Nanobody substitutions against a Planctomycetota endonuclease

The target was an endonuclease from a Planctomycetota bacterium, possibly one domain of it: MGNSCVKEVGAGIGQRVVVVLPLPPRELSPNARPHWAAKARAVRQYRETAYLSSLAVRPARPLHAARVTSRFFFRTQRRRDRDNLLASLKPAFDGIADARVVANDAGMIHMPVEQYVDRTDPRVEIAVETLP

The starting nanobody, numbered sequentially like the target, was: QVQLVESGGGLVRPGGSLRLSCAASGSFLSSSWPGWYRQAPGKQRELVARITPGGSTIYADSVKGRFTISRDNAKNAVYLQMNSLKPEDTAVYYCNAINSDDSSSMYWGQGTQVTVSS

This is the structural model for those sequences.
Amino acid sequence: MGNSCVKEVGAGIGQRVVVVLPLPPRELSPNARPHWAAKARAVRQYRETAYLSSLAVRPARPLHAARVTSRFFFRTQRRRDRDNLLASLKPAFDGIADARVVANDAGMIHMPVEQYVDRTDPRVEIAVETLP
Amino acid sequence: QVQLVESGGGLVRPGGSLRLSCAASGSFLSSSWPGWYRQAPGKQRELVARITPGGSTIYADSVKGRFTISRDNAKNAVYLQMNSLKPEDTAVYYCNAINSDDSSSMYWGQGTQVTVSS
């Protein structure tokens, strides 16, 4: 099994997939103040990136209700606001829904964002799994 | 400013092999997520394989076990070894690279045709 996509079946109840992405564009941070055109472009590009990555791991049929755990891996340890990190992933969640991993993003129940340090492999891992 | 140039496409019989190469100017690929995508006529573009800066690989289920992505940071290049080719692998293959720390920097190559046919 490759490190980028882990397909797991929970004990007797459902499916789990992991979408692996680069860290989001800086323009998507709630604290950023980019020109509107730059933000619109960043939204489109990250959504497309998430869509394409999700196609590689999507389940046979969309999950209707899913627990979503977003894990950030940064090069360095810094204090970062979890709500801002989650907000920066909105286009990624839209892209995951575009790929039919879930029926729509309204069915996603977001767990608290997790943060880790990985000096060699900065990334976001978005685990999407069926609710029990 | 950054150019990605694919090579190695062509016509091959089912069961055959091809190796695609993607070269970039400078040292861009060493700090990026290079990957291979493909688009068959009438279909949406799909991820084939991607490799992270740390060397972790991502494959579409349809190519696992047959395709291998690798990178050579000294040559600023990324490769896709394609074995056991099937007619369903027929597509234009594109190299793509995304900055690992900030995905606002995204680049595509021009594409190289792979045709698997008797």
């Amino acid at each position: 099994m490759g490190n980028s996509c882990v397909k797991e079946v929970g004990a007797g109840i459902g499916q789990r997939v992991v979408v692996v992405l680069p860290l989001p564009p800086r323009e998507l941070s709630p604290n950023a103040r980019p020109h509107w055109a730059a933000k619109a472009r960043a939204v489109r590009q990250y959504r497309e990136t998430a869509y394409l990555s999700s196609l590689a791991v999507r389940p046979a049929r969309p999950l209707h209700a899913a627990r979503v755990t977003s894990r950030f891996f940064f090069r360095t340890q810094r204090r970062r606001d979890r709500d801002n990190l989650l907000a920066s992933l909105k286009p990624a969640f839209d892209g995951i829904a575009d790929a039919r991993v879930v029926a729509n993003d309204a069915g996603m129940i977001h767990m608290p964002v997790e943060q880790y340090v990985d000096r060699t492999d900065p990334r976001v891992e978005i685990a999407v799994e069926t609710l029990p | 400013q950054v150019q990605l140039v694919e090579s190695g496409g062509g016509l091959v019989r089912p069961g055959g092999s091809l190796r695609l190469s993607c070269a970039a100017s400078g040292s861009f690929l060493s700090s990026s997520w290079p990957g291979w995508y493909r688009q068959a006529p009438g279909k949406q573009r799909e991820l084939v394989a991607r490799i992270t800066p740390g060397g972790s690989t991502i494959y579409a289920d349809s190519v696992k076990g047959r395709f291998t992505i690798s990178r050579d940071n000294a040559k600023n290049a990324v490769y896709l070894q394609m074995n056991s080719l099937k007619p369903e692998d027929t597509a234009v293959y594109y190299c793509n690279a995304i900055n690992s720390d900030d995905s606002s920097s995204m680049y595509w190559g021009q594409g190289t045709q792979v045709t698997v046919s008797s």

All structures and binding outcomes here come from computational predictions of the interface, and none was measured.

The first variant changed aspartate 101 to tryptophan in the nanobody's CDR3, and was predicted to perform on par with the baseline, the best design so far. Asp101 had formed a salt bridge with the target's Arg75, which the indole only grazed. The binder's Ile98 gained contact with target Thr49, while its Ser104 left target Pro25. The salt bridge seemed dispensable here, but the starting design remained the baseline.

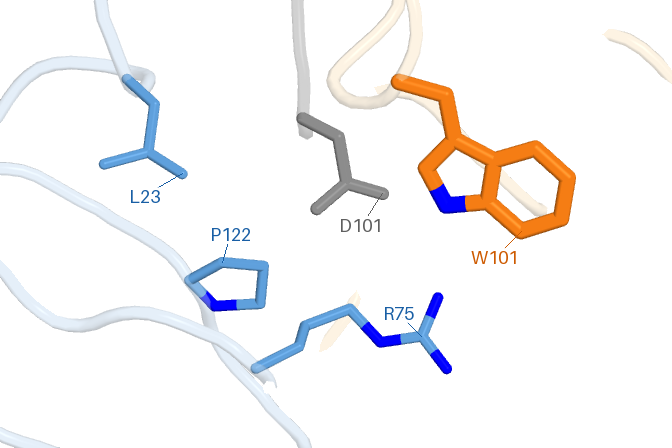
Aspartate 101 to tryptophan near target Leu23, Arg75 and Pro122, with the old side chain gray, the new one orange and target residues blue. Throughout, dashed lines are the polar contacts of just the one model drawn; the text follows the consensus of the predictions, so the two can differ.

Changing tryptophan 33 to arginine in CDR1 made the binder far less potent in the prediction. Trp33 had lain against the target's Val20, Leu21, Pro22 and Arg123, and the variant could not be placed reliably. A flexible cation was probably a poor match for a largely hydrophobic patch with an arginine already at its edge.

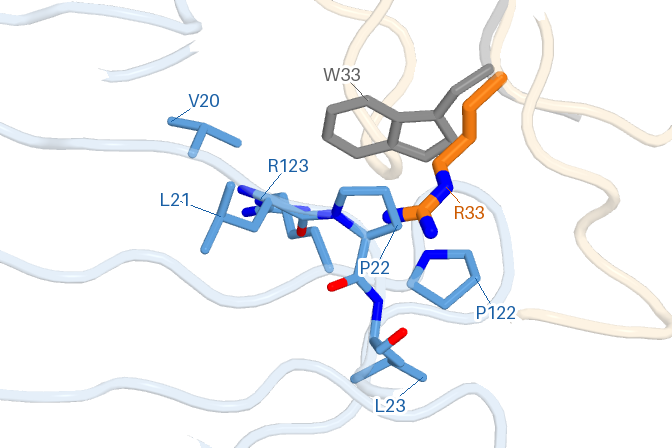
Tryptophan 33 to arginine, superposed on the baseline's pose, with target Val20 to Leu23, Pro122 and Arg123.

Taken on its own, glycine 54 to asparagine in CDR2 appeared neutral for predicted binding. The glycine's backbone hydrogen bond with target Thr120 gave way to hydrogen bonding and packing against target Asp121, and the binder's Arg45 formed a salt bridge with target Glu48. The exchange apparently balanced out, and glycine stayed.

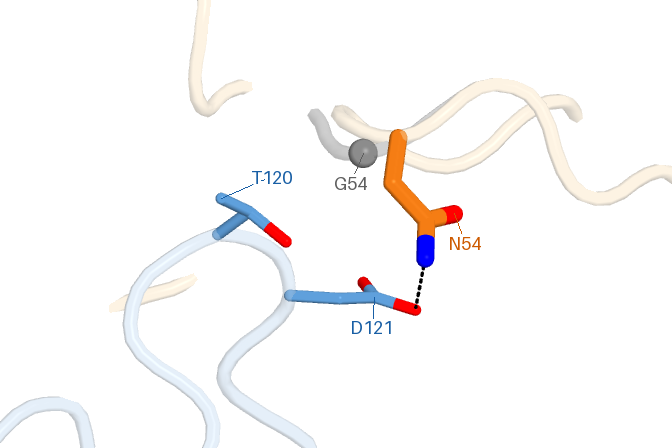
Glycine 54 to asparagine beside target Thr120 and Asp121.

The tryptophan 33 to leucine variant was expected to bind much more weakly. No credible complex emerged to replace the one in which the indole covered target Val20 to Pro22. Since leucine is also nonpolar, hydrophobicity alone seemed insufficient, and the patch probably needed a broad, flat side chain.

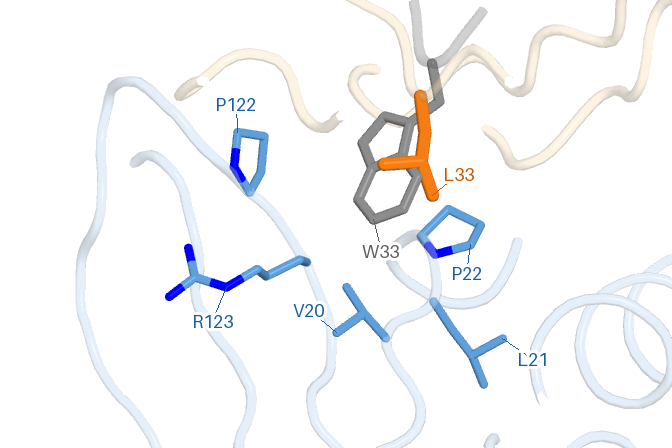
Tryptophan 33 to leucine with target Val20, Leu21, Pro22, Pro122 and Arg123.

The next variant combined isoleucine 98 to valine, serine 100 to lysine and serine 104 to tryptophan, all in CDR3, and was predicted to perform far worse than the baseline. Ile98 had rested on target Pro22 and Ser104 on target Pro25, while Ser100 had only brushed the surface. The new binding mode was unresolved. Two much larger side chains may have crowded the loop, but no single substitution could be blamed.

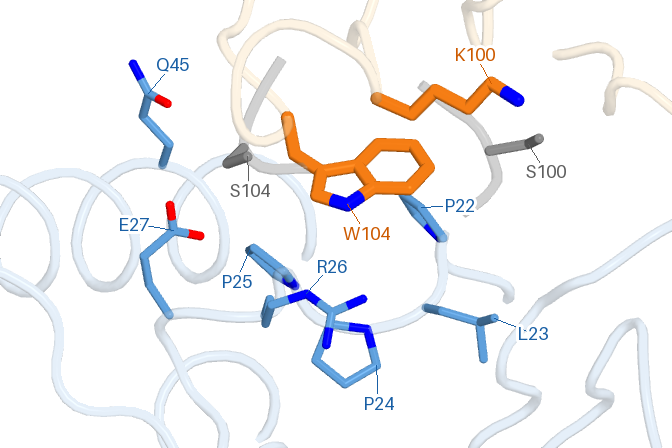
Serine 104 to tryptophan and serine 100 to lysine, with target Pro22 to Glu27 and Gln45.

Together, tryptophan 33 to phenylalanine in CDR1 and serine 103 to alanine and methionine 106 to asparagine in CDR3 rendered the binder far more potent in the model. Phe33 still covered target Val20, Leu21 and Pro22, though not Arg123. Ala103 gave up the serine's side-chain hydrogen bond to the target's Leu23 backbone but kept the main-chain one, and extended its packing from target Pro22 to Pro24, Pro25 and Tyr46. Asn106, like the methionine, hardly reached target Gln45 and Thr49, and the binder's Pro53 settled against target Asp121 and Pro122.

A methyl group plausibly suited those proline and tyrosine rings better than a hydroxyl, although the gain could only be assigned to the set. All three substitutions went into the new baseline.

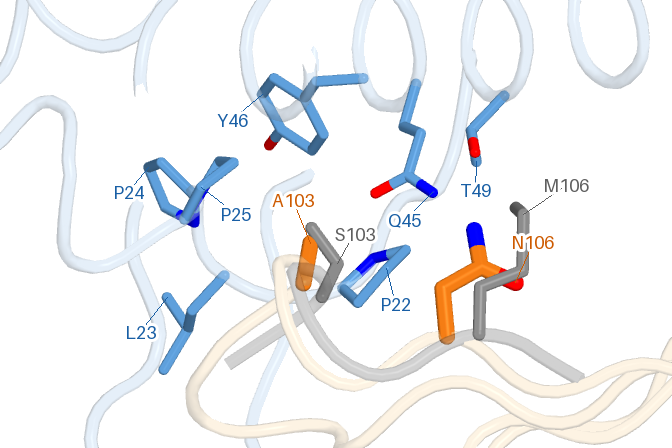
Serine 103 to alanine and methionine 106 to asparagine, with target Pro22 to Pro25, Gln45, Tyr46 and Thr49.

By itself, serine 100 to asparagine appeared to disfavor predicted binding strongly. In the updated baseline, Ser100 shared a main-chain hydrogen bond with target Leu23 and touched target Pro122. Asparagine reached the Leu23 backbone through its side chain instead. The binder's Asp101 lost contact with target Pro122, and its Asp102 lost packing and a backbone hydrogen bond at target Arg26, suggesting that the larger residue had displaced the loop.

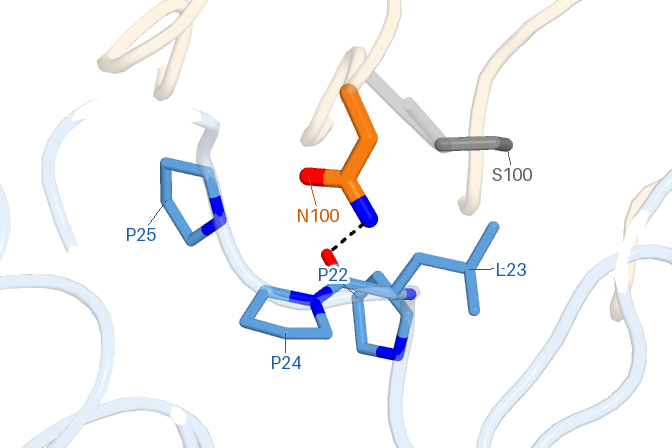
Serine 100 to asparagine, with the earlier binder superposed on the new pose, beside target Pro22 to Pro25.

With phenylalanine 33 to methionine, aspartate 101 to tryptophan and alanine 103 to tryptophan, the binder was computed to bind far more weakly. The model offered no trustworthy arrangement. Tryptophan 101 had been tolerated in the starting design, so the likelier causes were the missing ring at 33 or an indole in the snug site of Ala103, though this variant could not separate them.

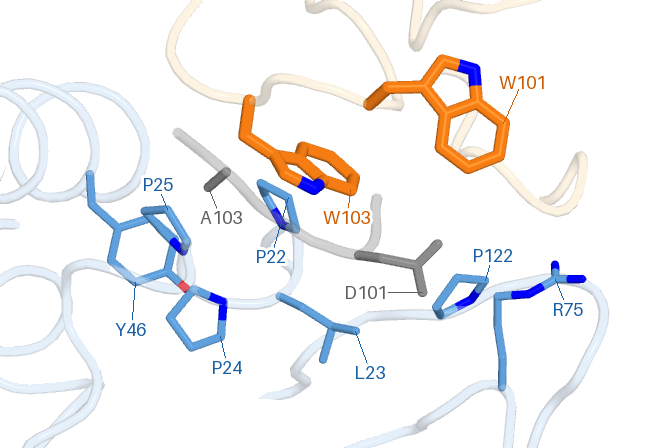
Alanine 103 to tryptophan and aspartate 101 to tryptophan, with target Pro22 to Pro25, Tyr46, Arg75 and Pro122.

Against the target, the serine 105 to aspartate variant was predicted to perform better than the baseline. This CDR3 serine had made no persistent contact, whereas the carboxylate formed a salt bridge with target Arg26, already a partner of the binder's Asp102. Adding a complementary charge from an unused position probably accounted for the gain, and Asp105 was carried forward.

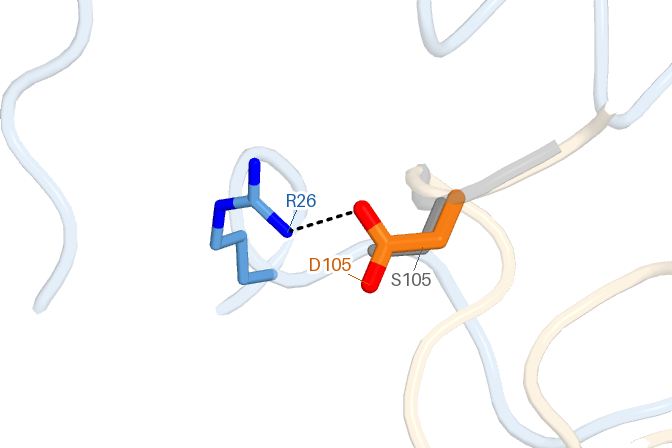
Serine 105 to aspartate beside target Arg26.

Changing proline 34 to leucine in CDR1 made the binder more potent in the prediction. Neither residue engaged the target consistently, so the effect was presumably indirect. The neighboring Phe33 now reached target Arg123 and the binder's Ser100 rested on target Pro122, while its Pro53 left target Asp121 and Pro122. Releasing the proline's backbone constraint may have let the aromatic ring seat better. Leu34 joined the baseline.

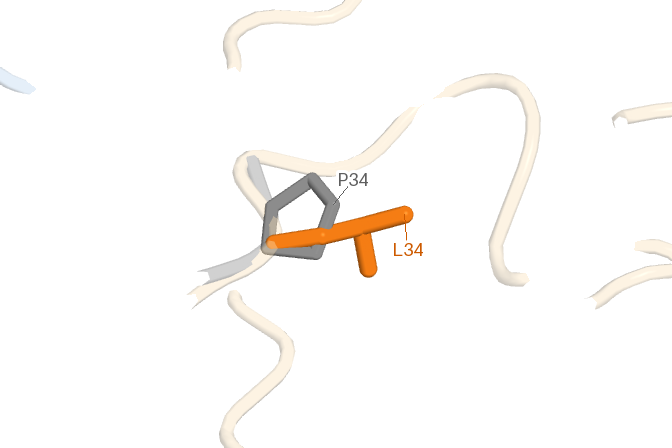
Proline 34 to leucine, with no target residue near enough to be drawn.

On its own, glycine 54 to tyrosine appeared to disfavor binding in the model. The glycine backbone had been hydrogen bonded to target Asp121, and tyrosine only leaned against that residue. New contacts from the binder's Leu47 to target Leu52 and from its Arg50 to target Ser53 did not compensate. Asparagine had been tolerated earlier while hydrogen bonding to this target loop, so the missing bond may have mattered more than the loss of glycine itself.

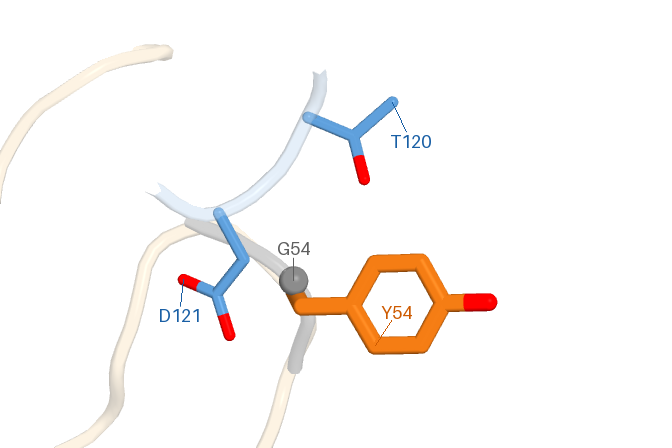
Glycine 54 to tyrosine beside target Thr120 and Asp121.

A variant carrying phenylalanine 33 to leucine, aspartate 102 to tryptophan and serine 104 to alanine was expected to bind much more weakly. It yielded no dependable pose. The substitutions removed the ring on the hydrophobic patch, a salt bridge to target Arg26 and the hydroxyl of Ser104, which had been hydrogen bonding to target Glu27. Leucine 33 had been damaging alone and might have sufficed, so little could be inferred about the other two.

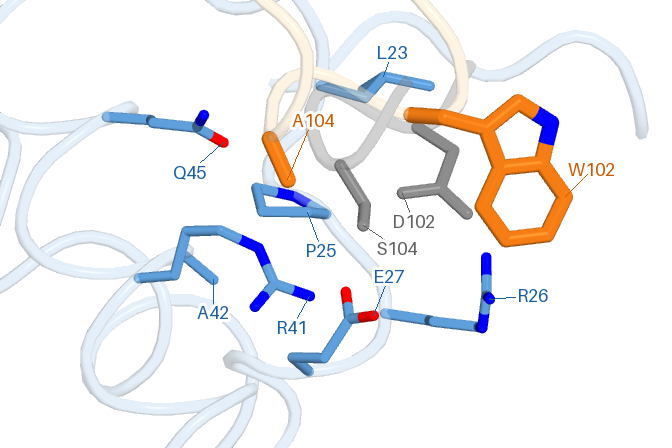
Aspartate 102 to tryptophan and serine 104 to alanine, with target Leu23, Pro25, Arg26, Glu27 and Gln45.

The aspartate 102 to tyrosine variant was predicted to perform worse than the baseline. Asp102 had held target Arg26 by a salt bridge and a hydrogen bond to its backbone, whereas tyrosine kept only the packing. The binder's Ala103 also lost target Pro22 and its main-chain bond to Leu23. The carboxylate seemed to anchor the loop, which apparently outweighed its proximity to the like charge of target Glu27.

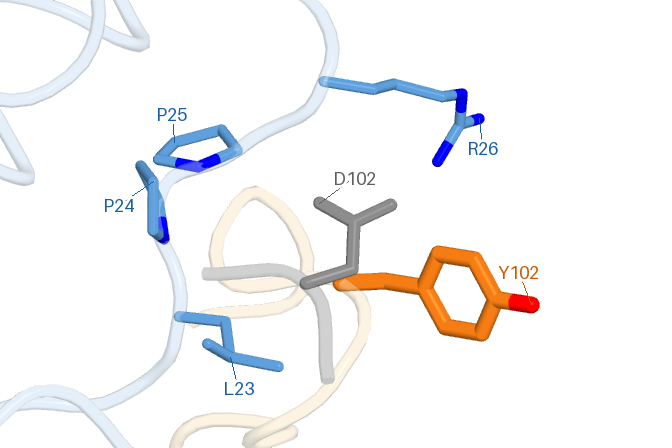
Aspartate 102 to tyrosine with target Leu23, Pro24, Pro25 and Arg26.

Combining isoleucine 98 to threonine, serine 100 to threonine and aspartate 102 to arginine rendered the binder far less potent by prediction. Thr98 kept target Pro22 but lost Thr49. Thr100 touched target Pro22, but neither it nor Ala103 retained a main-chain bond to target Leu23. Arg102 made no lasting contact, perhaps repelled by target Arg26. Contacts gained by the binder's Leu47, Arg50 and Ile58 did not offset this loosening of CDR3, which could not be pinned on one substitution.

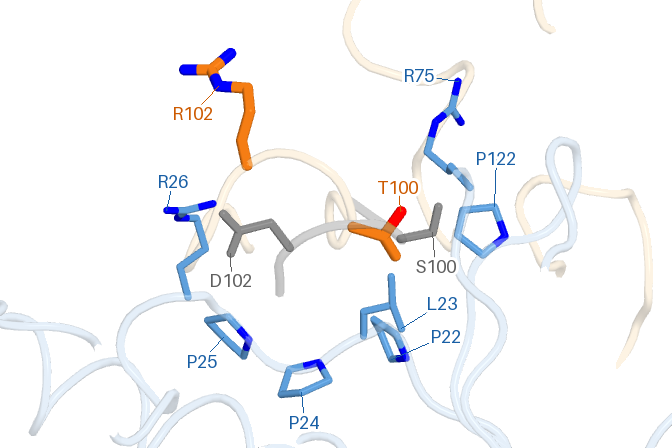
Serine 100 to threonine and aspartate 102 to arginine, with target Pro22 to Arg26, Arg75 and Pro122.

Serine 100 to asparagine, now on the baseline containing Leu34 and Asp105, again appeared strongly unfavorable for predicted binding. The amide hydrogen bonded to the backbone of target Leu23 and Pro122, but the main-chain pairing with Leu23 was gone. As before, the binder's Asp101 left target Pro122 and its Asp102 lost the bond to the target's Arg26 backbone. New side-chain bonds seemed a poor trade for a closely seated loop.

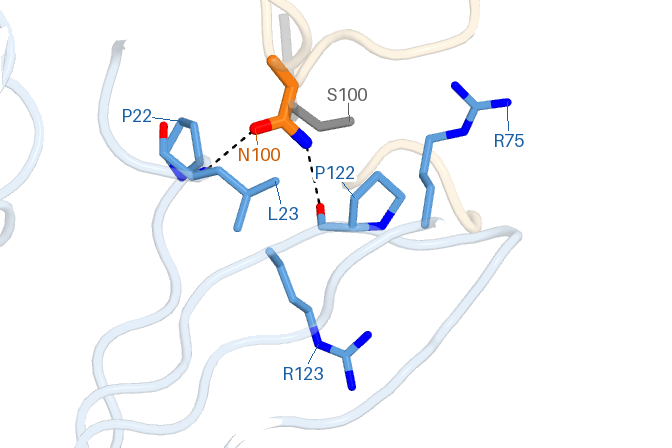
Serine 100 to asparagine with target Pro22, Leu23, Arg75, Pro122 and Arg123.

All told, the serine 31 to lysine variant was predicted to bind about as well as the baseline. Both side chains at this CDR1 position merely skimmed target Arg75, which probably left the added charge free to face solvent. The binder's Ala103 lost contact with target Pro22 at no evident cost, and serine was retained.

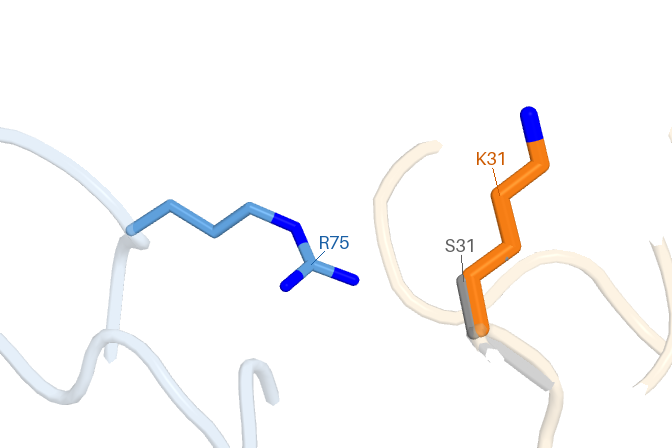
Serine 31 to lysine near target Arg75.

The best design therefore carried tryptophan 33 to phenylalanine, proline 34 to leucine, serine 103 to alanine, serine 105 to aspartate and methionine 106 to asparagine. Its interface was modelled with confidence, and it was predicted to bind far better than the starting nanobody.

Its sequence was: QVQLVESGGGLVRPGGSLRLSCAASGSFLSSSFLGWYRQAPGKQRELVARITPGGSTIYADSVKGRFTISRDNAKNAVYLQMNSLKPEDTAVYYCNAINSDDASDNYWGQGTQVTVSS

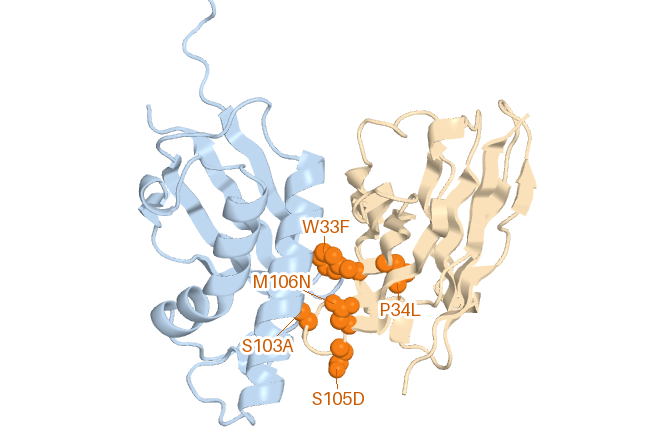
The final complex, with the target pale blue, the binder pale orange and the side chains that differ from the start as orange spheres.

The predictions favored a binder that covered the target's Val20 to Pro22 with an aromatic residue at 33, helped by leucine rather than proline at 34. They favored small residues at 100 and 103, serine and alanine, whose backbones paired with target Leu23, with Ile98 against target Pro22 and Thr49. Target Arg26 was best met by aspartates at 102 and 105, with Ser104 bonding to the adjacent target Glu27. Around this core, the binder's Thr52 and Gly54 hydrogen bonded to target Asp121 and its framework Tyr37 lay on target Leu52, while positions 31 and 101 tolerated the changes tried. The predictions argued against a nonaromatic residue at 33, a larger side chain at 100, loss of the acid at 102 and tyrosine at 54.